User: How does this minibinder sit on its target, a DUF4304 domain-containing protein from Eubacteriales?
Target sequence: MNPFGQELRKILTQCKTSGVVSYAGRSAYIQLDPDLRARLEFVSLNIAGQYNALKLTILNRTEGAVDVNILRFGDLLGKKKVSNPNFSDGILPHLWDDYGKVDWYVYQPTQADYRLLAGTVDEYLQVFQRQEEAQEHSPQMC
Starting design: MRNYRFTPQDREILRRFIELLERFIAGDGNSPEYAQKFDDFRADFFNEVDDLITQDLSDFLYDAFSIAEAAGRNGAPVLLELVRRAVA

Here is the predicted structure of the unmutated complex.
Amino acid sequence: MNPFGQELRKILTQCKTSGVVSYAGRSAYIQLDPDLRARLEFVSLNIAGQYNALKLTILNRTEGAVDVNILRFGDLLGKKKVSNPNFSDGILPHLWDDYGKVDWYVYQPTQADYRLLAGTVDEYLQVFQRQEEAQEHSPQMC
Amino acid sequence: MRNYRFTPQDREILRRFIELLERFIAGDGNSPEYAQKFDDFRADFFNEVDDLITQDLSDFLYDAFSIAEAAGRNGAPVLLELVRRAVA
Repeated sequence: MNPFGQELRKILTQCKTSGVVSYAGRSAYIQLDPDLRARLEFVSLNIAGQYNALKLTILNRTEGAVDVNILRFGDLLGKKKVSNPNFSDGILPHLWDDYGKVDWYVYQPTQADYRLLAGTVDEYLQVFQRQEEAQEHSPQMC
Repeated sequence: MRNYRFTPQDREILRRFIELLERFIAGDGNSPEYAQKFDDFRADFFNEVDDLITQDLSDFLYDAFSIAEAAGRNGAPVLLELVRRAVA
């Protein structure tokens, strides 16, 4: 598994959202129900090759992308400046980069940070699981 | 779109991608489940080439797919045009 998938797994193994999890390339997927799946990806906002956010896309089987949420690391995890002691000569892209408005640094997430991200992902995804209450397939007025 | 630097191997992979995408458009691209079929196509391709492509090609493909998704059912034809221009 590539480094992006490994980091996504660290987040997703702490999520409470039910569903089959799978990985492809730099993306992870959670099957929310037969018609909806979530796709999660590290992305670069405003700076090429600097992965400073987690993008969540909700994909409907027939309608395509029905929602997109972008979680900037600088906003969620605070501005922590750390050297990554295992980071060397371009072995990996700048994963977990926090290019806030003023400074940039390599950030190494803690276990608390993974729990926070997982909780944030869960809060976002539960909105789409509540749609089962709406019963869109049932003709009410007939 | 950013400026991307492709190796000769990246360009060969892009030419293969064009062939795969043309077949997708002619087949699954007509499905009522287009959106899921297109995302499956995306996932399958990245699984095939993830360890072969450069960071620049990877970033190009993720950026191009993002544009294509915004185009709805016209997404696969839009992607095809983007990739043809990048290889040309």

Expert: All the structures and outcomes here are model predictions, and none is an experimental measurement. The binder lays its second and third helices across the target's strands and neighbouring loops. Binder D39, D40, D59 and E69 form salt bridges with the target's R26, R37 and R39, while binder E33 and Q36 engage target R61. Binder A43 rests on target Y29, and binder Y62 on target R26 and E41.

User: What does Q to E at position 55 do? This glutamine, in the binder's third helix, hydrogen-bonds to target Y51.

Expert: Predicted affinity decreases, so the starting design remains the incumbent, the best so far. E55 keeps the hydrogen bond. The likely cost is a charge partly shielded from water, with no salt bridge to compensate.

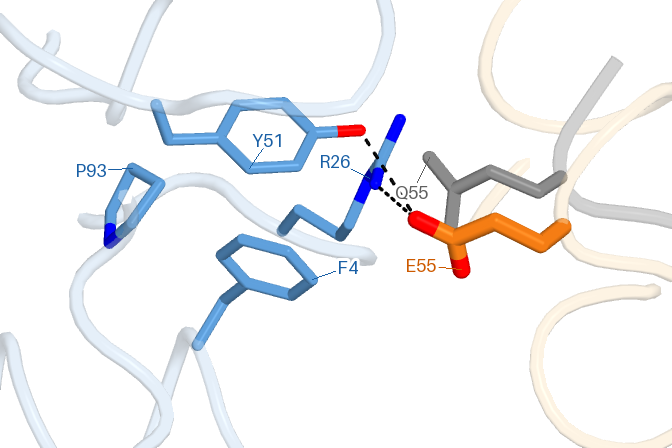
Q to E at position 55, with the old side chain gray, the new one orange, and target F4, R26, Y51 and P93 blue. The close-ups each come from a single predicted structure, whose polar contacts are dashed; some don't hold up in repeat predictions, and the text doesn't count them.

User: And Q to L at position 55, in place of that same partner of target Y51?

Expert: That is a predicted gain, and this design becomes the incumbent. L55 gives up the hydrogen bond and packs against target F4 and Y51, while binder R2 leaves target A48. These aromatic rings seem to suit a nonpolar neighbour better than a polar one.

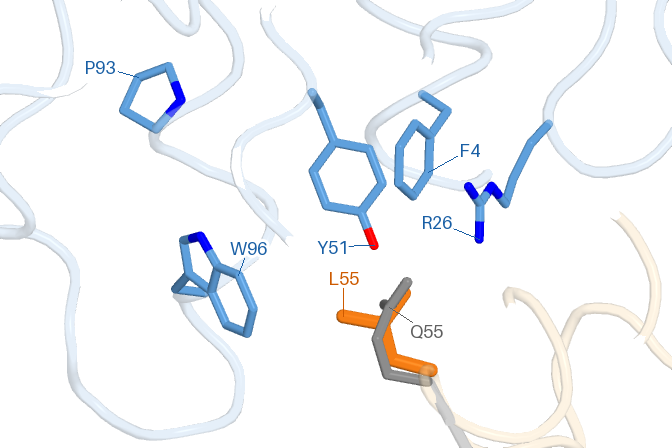
Q to L at position 55, beside target F4, R26, Y51, P93 and W96.

User: Binder P32, in a loop, only grazes target T62. What about P to K at position 32?

Expert: Predicted affinity is essentially unchanged, and the incumbent stays. Binder R2 returns to target A48, but the lysine itself only brushes T62, probably too peripheral to matter.

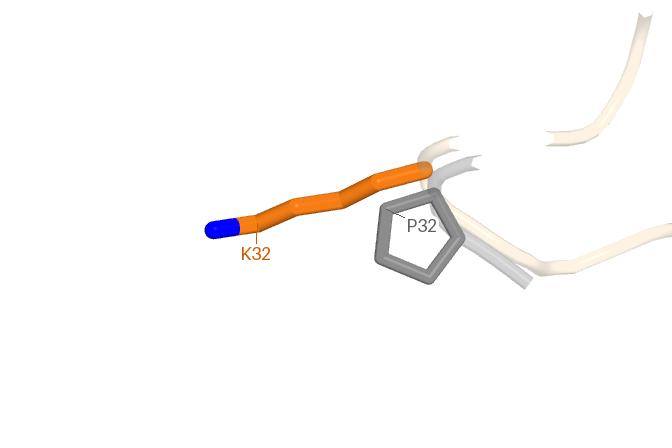
P to K at position 32, with no target residue near enough to draw.

User: In the binder's third helix, E69 forms a salt bridge with target R39. How does E to D at position 69 fare?

Expert: It is inferior by the score and is set aside. D69 keeps the bridge, but binder D39 stops packing on target R37, binder R42 loses its hydrogen bond to target S27, and binder D50 leaves target G25. The shorter acid may shift how this particular design sits.

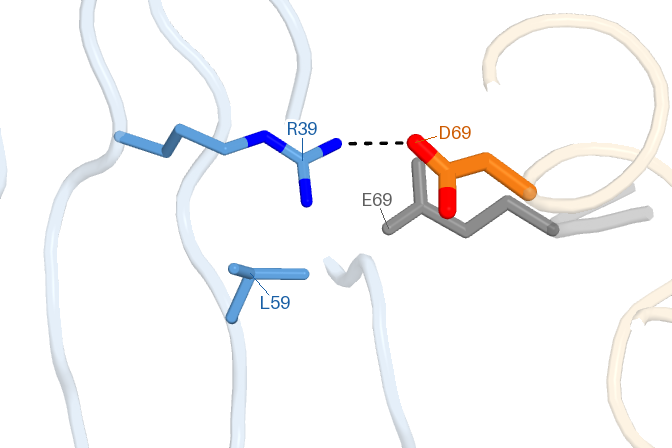
E to D at position 69, near target R39 and L59.

User: What about G to A at position 27 together with L to A at position 57? They lie in the binder's first and third helices, and neither touches the target consistently.

Expert: Predicted affinity increases, and both substitutions enter the incumbent. Neither alanine makes a steady contact, though binder N47 regains a hydrogen bond to the backbone of target G25. Alanine favors helices more than glycine does, so an effect on the fold is plausible, but neither substitution can be credited alone.

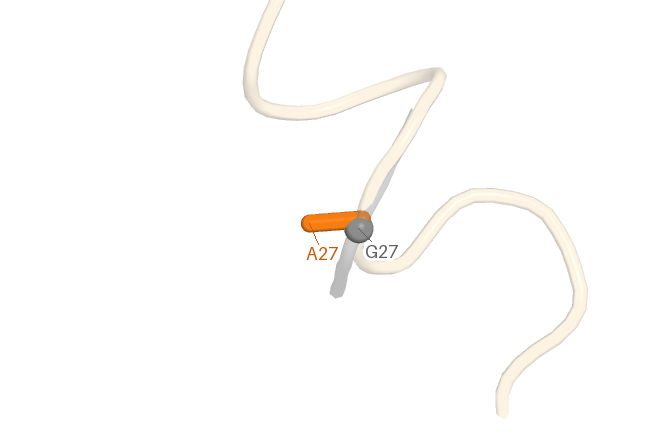
G to A at position 27, with no target residue within drawing range.

User: How about P to S at position 32, the loop residue that skims target T62?

Expert: The score hardly moves, so proline stays. Serine also just skims T62, and binder Y62 loses a hydrogen bond to target S27. As with lysine, this position appears tolerant.

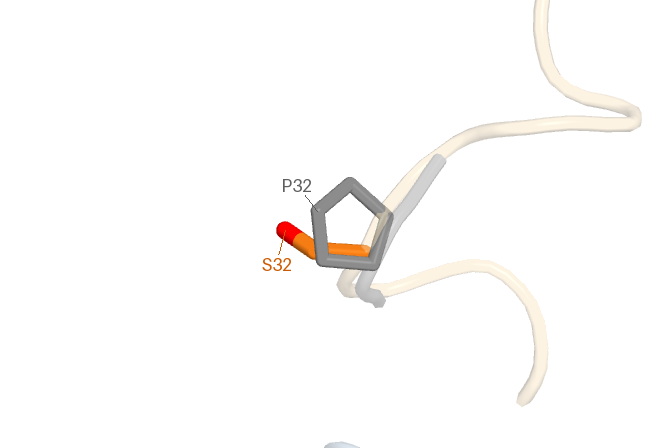
P to S at position 32, with no target residue close enough to appear.

User: A43, in the binder's second helix, packs against target Y29. What comes of A to I at position 43?

Expert: There is no clear predicted gain or loss, and alanine is kept. I43 touches target A24 as well as Y29, and binder E69 reaches target A65. However, binder N47 loses its bond to target G25, and binder D50 stops packing on target N2. The changes may cancel.

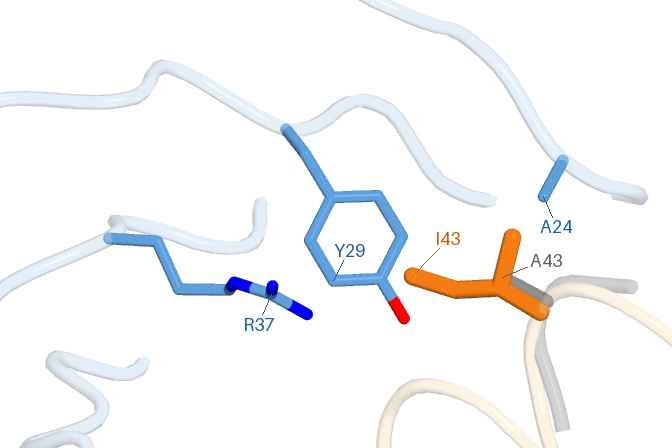
A to I at position 43, with target A24, Y29 and R37.

User: In the same helix, binder F46 lightly touches target A24 and G25. What does F to L at position 46 give?

Expert: This design is superior by the score and takes over as the incumbent. L46 only grazes G25. Binder A35 now meets target T62 and binder E69 meets target A65, while binder E33 loses its bridge to target R61 and binder D39 leaves target Y29. The contacts offer no clear explanation; the smaller side chain may let the helix settle differently.

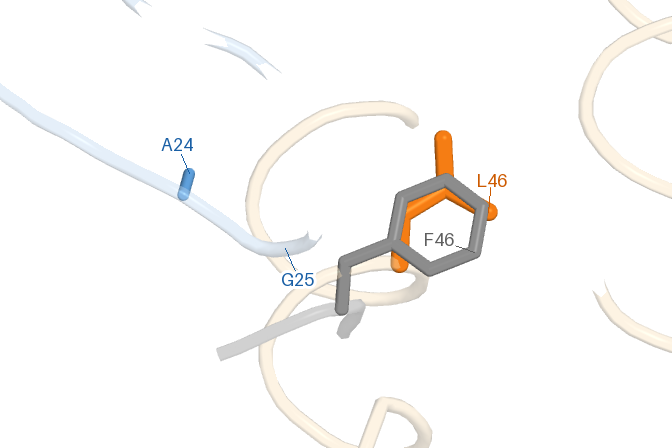
F to L at position 46, next to target A24 and G25.

User: Binder L55 lies against target F4 and Y51. What about L to I at position 55?

Expert: Predicted affinity holds level, and leucine remains. I55 packs on both rings and adds target Y99. Nonpolar character seems to matter more here than the branching of the side chain.

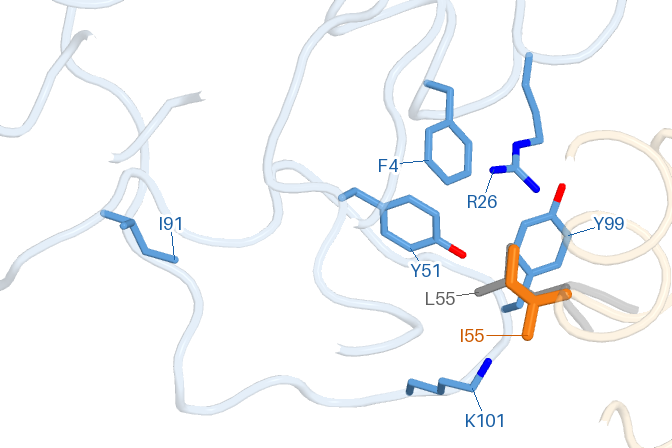
L to I at position 55, among target F4, R26, Y51, I91, Y99 and K101.

User: Take Q to Y at position 36 with D to M at position 59. Binder Q36 packs on target R61, and their backbones hydrogen-bond. Binder D59 bridges to target R26 and both packs on and hydrogen-bonds to target Y51.

Expert: The predicted loss is large, and neither is kept. Y36 hydrogen-bonds to target Q31 and the L36 backbone and packs on target R37, L59, N60 and R61, but the backbone bond to R61 disappears. M59 touches only target A48. Losing the acid's partners could be responsible, as could accommodating a bulky ring; the pair leaves this unresolved.

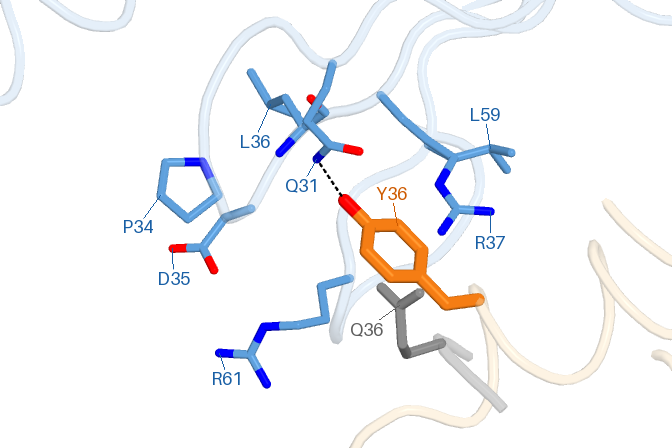
Q to Y at position 36, surrounded by target Q31, P34, D35, L36, R37, L59 and R61.

User: And A to H at position 35 with Y to D at position 62? Binder A35 rests on target T62. Binder Y62 packs on target R26 and E41 and hydrogen-bonds to the R26 backbone.

Expert: Predicted affinity is far lower, so the incumbent stands. H35 touches target T62, E63 and G64, and D62 has only a salt bridge to target R26. Binder L55 comes away from target F4 and Y51, and binder D50 loses its bond to target N2. Removing the tyrosine may unseat the third helix and put an acid near target E41, though the histidine could also contribute.

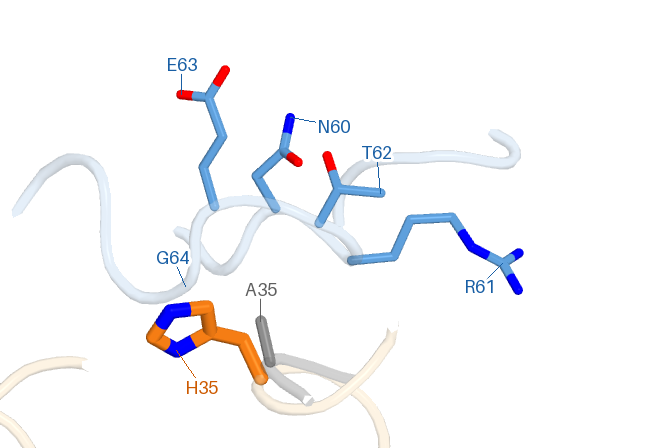
A to H at position 35, facing target N60, R61, T62, E63 and G64.

User: What about A to G at position 35 alone, removing the methyl group that meets target T62?

Expert: The two designs are comparable by the score, and alanine stays. G35 makes backbone hydrogen bonds with target R61 and T62. Binder E33 regains target R61 and binder D39 regains target Y29, while binder E69 leaves target A65. The new bonds may merely offset lost packing and glycine's flexibility.

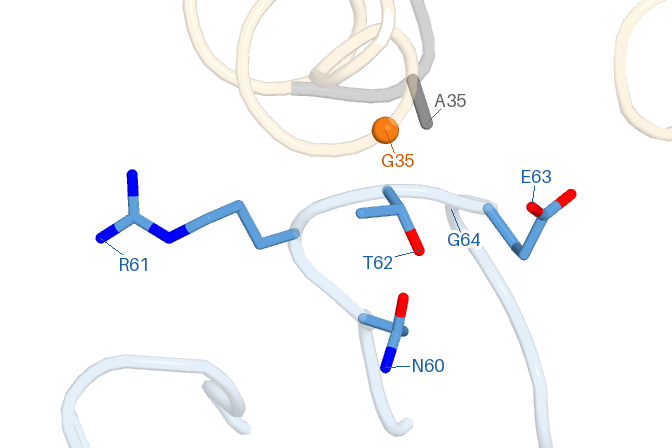
A to G at position 35, alongside the target loop and strand from N60 to G64.

User: Binder D39, in the second helix, forms salt bridges with target R37 and R39. How does D to N at position 39 compare?

Expert: Predicted affinity is about the same, so the incumbent is unchanged. N39 loses both bridges and packs on target L59, and binder A35 leaves target T62. This charge looks dispensable, perhaps because binder D40 and E69 also pair with those arginines.

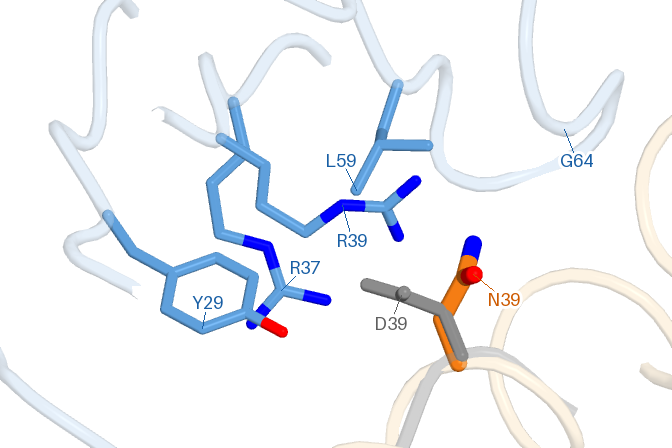
D to N at position 39, near target Y29, R37, R39, L59 and G64.

User: What does E to D at position 69 do in the current incumbent, where the glutamate bridges to target R39 and touches target A65?

Expert: This time there is no appreciable predicted change, and glutamate is retained. D69 keeps the bridge and loses A65. The other contacts that slipped earlier do not change here, suggesting that the cost of shortening this acid depends on the surrounding design.

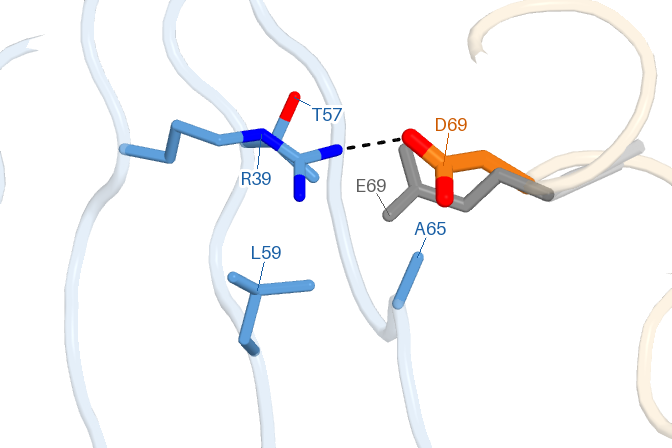
E to D at position 69, with target R39, T57, L59 and A65.

User: S58, in the binder's third helix, hydrogen-bonds to target R26. What about S to N at position 58?

Expert: It is level with the incumbent by the score and is not adopted. N58 packs against R26 instead, so the serine's hydrogen bond appears replaceable.

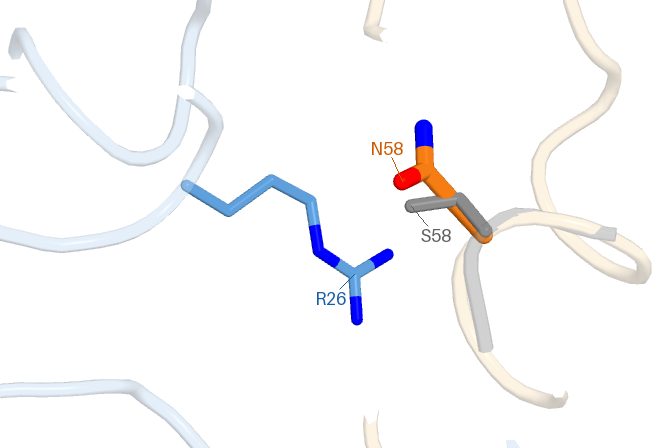
S to N at position 58, beside target R26.

User: And A to P at position 35, where the binder's second helix meets target T62?

Expert: Predicted affinity neither rises nor falls noticeably, and alanine remains. P35 touches target T62, E63 and G64, while binder E33 returns to target R61 and binder D39 to target Y29. Proline is probably tolerated because it sits at the start of the helix, where it disrupts little.

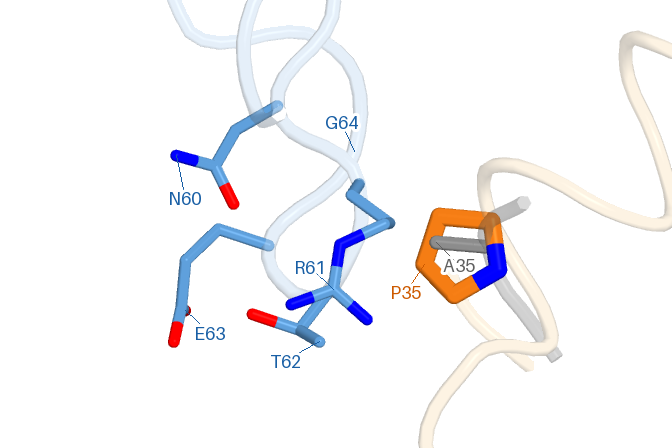
A to P at position 35, opposite target N60, R61, T62, E63 and G64.

User: Which design is best overall, and what does this target want?

Expert: The best combines G to A at position 27, F to L at position 46, Q to L at position 55 and L to A at position 57. Its predicted affinity is far higher than at the start, and its interface is modelled with confidence.
Final design: MRNYRFTPQDREILRRFIELLERFIAADGNSPEYAQKFDDFRADFLNEVDDLITLDASDFLYDAFSIAEAAGRNGAPVLLELVRRAVA

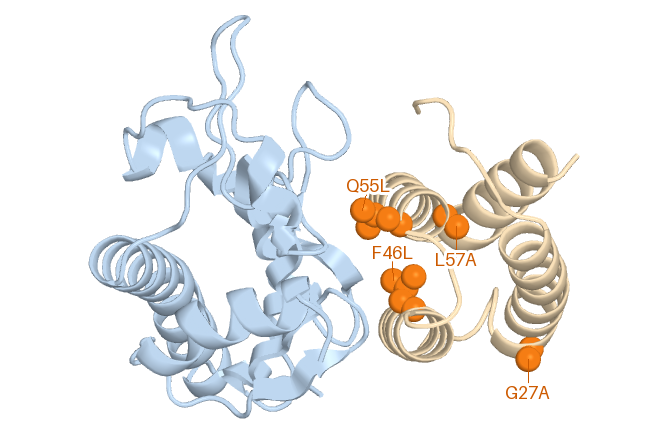
The whole final complex, with the target pale blue, the binder pale orange and the side chains that differ from the start as orange spheres.

The predictions favor leucine or isoleucine at binder position 55, against target F4 and Y51, and disfavor glutamate there. They prefer leucine to phenylalanine at binder position 46, and favor alanines at 27 and 57 as a pair.

The modelled interface also rests on binder acids facing target arginines: D40 with R37, D59 with R26, and E69 with R39. Glutamate is the safer choice at 69, whereas binder D39 can lose its charge. Binder Q36 and Y62 are worth keeping along with D59, since the designs replacing them suffer large predicted losses, although each involves a second substitution. Avoid tyrosine at 36 with methionine at 59, and histidine at 35 with aspartate at 62. Binder positions 32, 35, 43 and 58 tolerate the single substitutions tried, and added contacts there bring no predicted gain.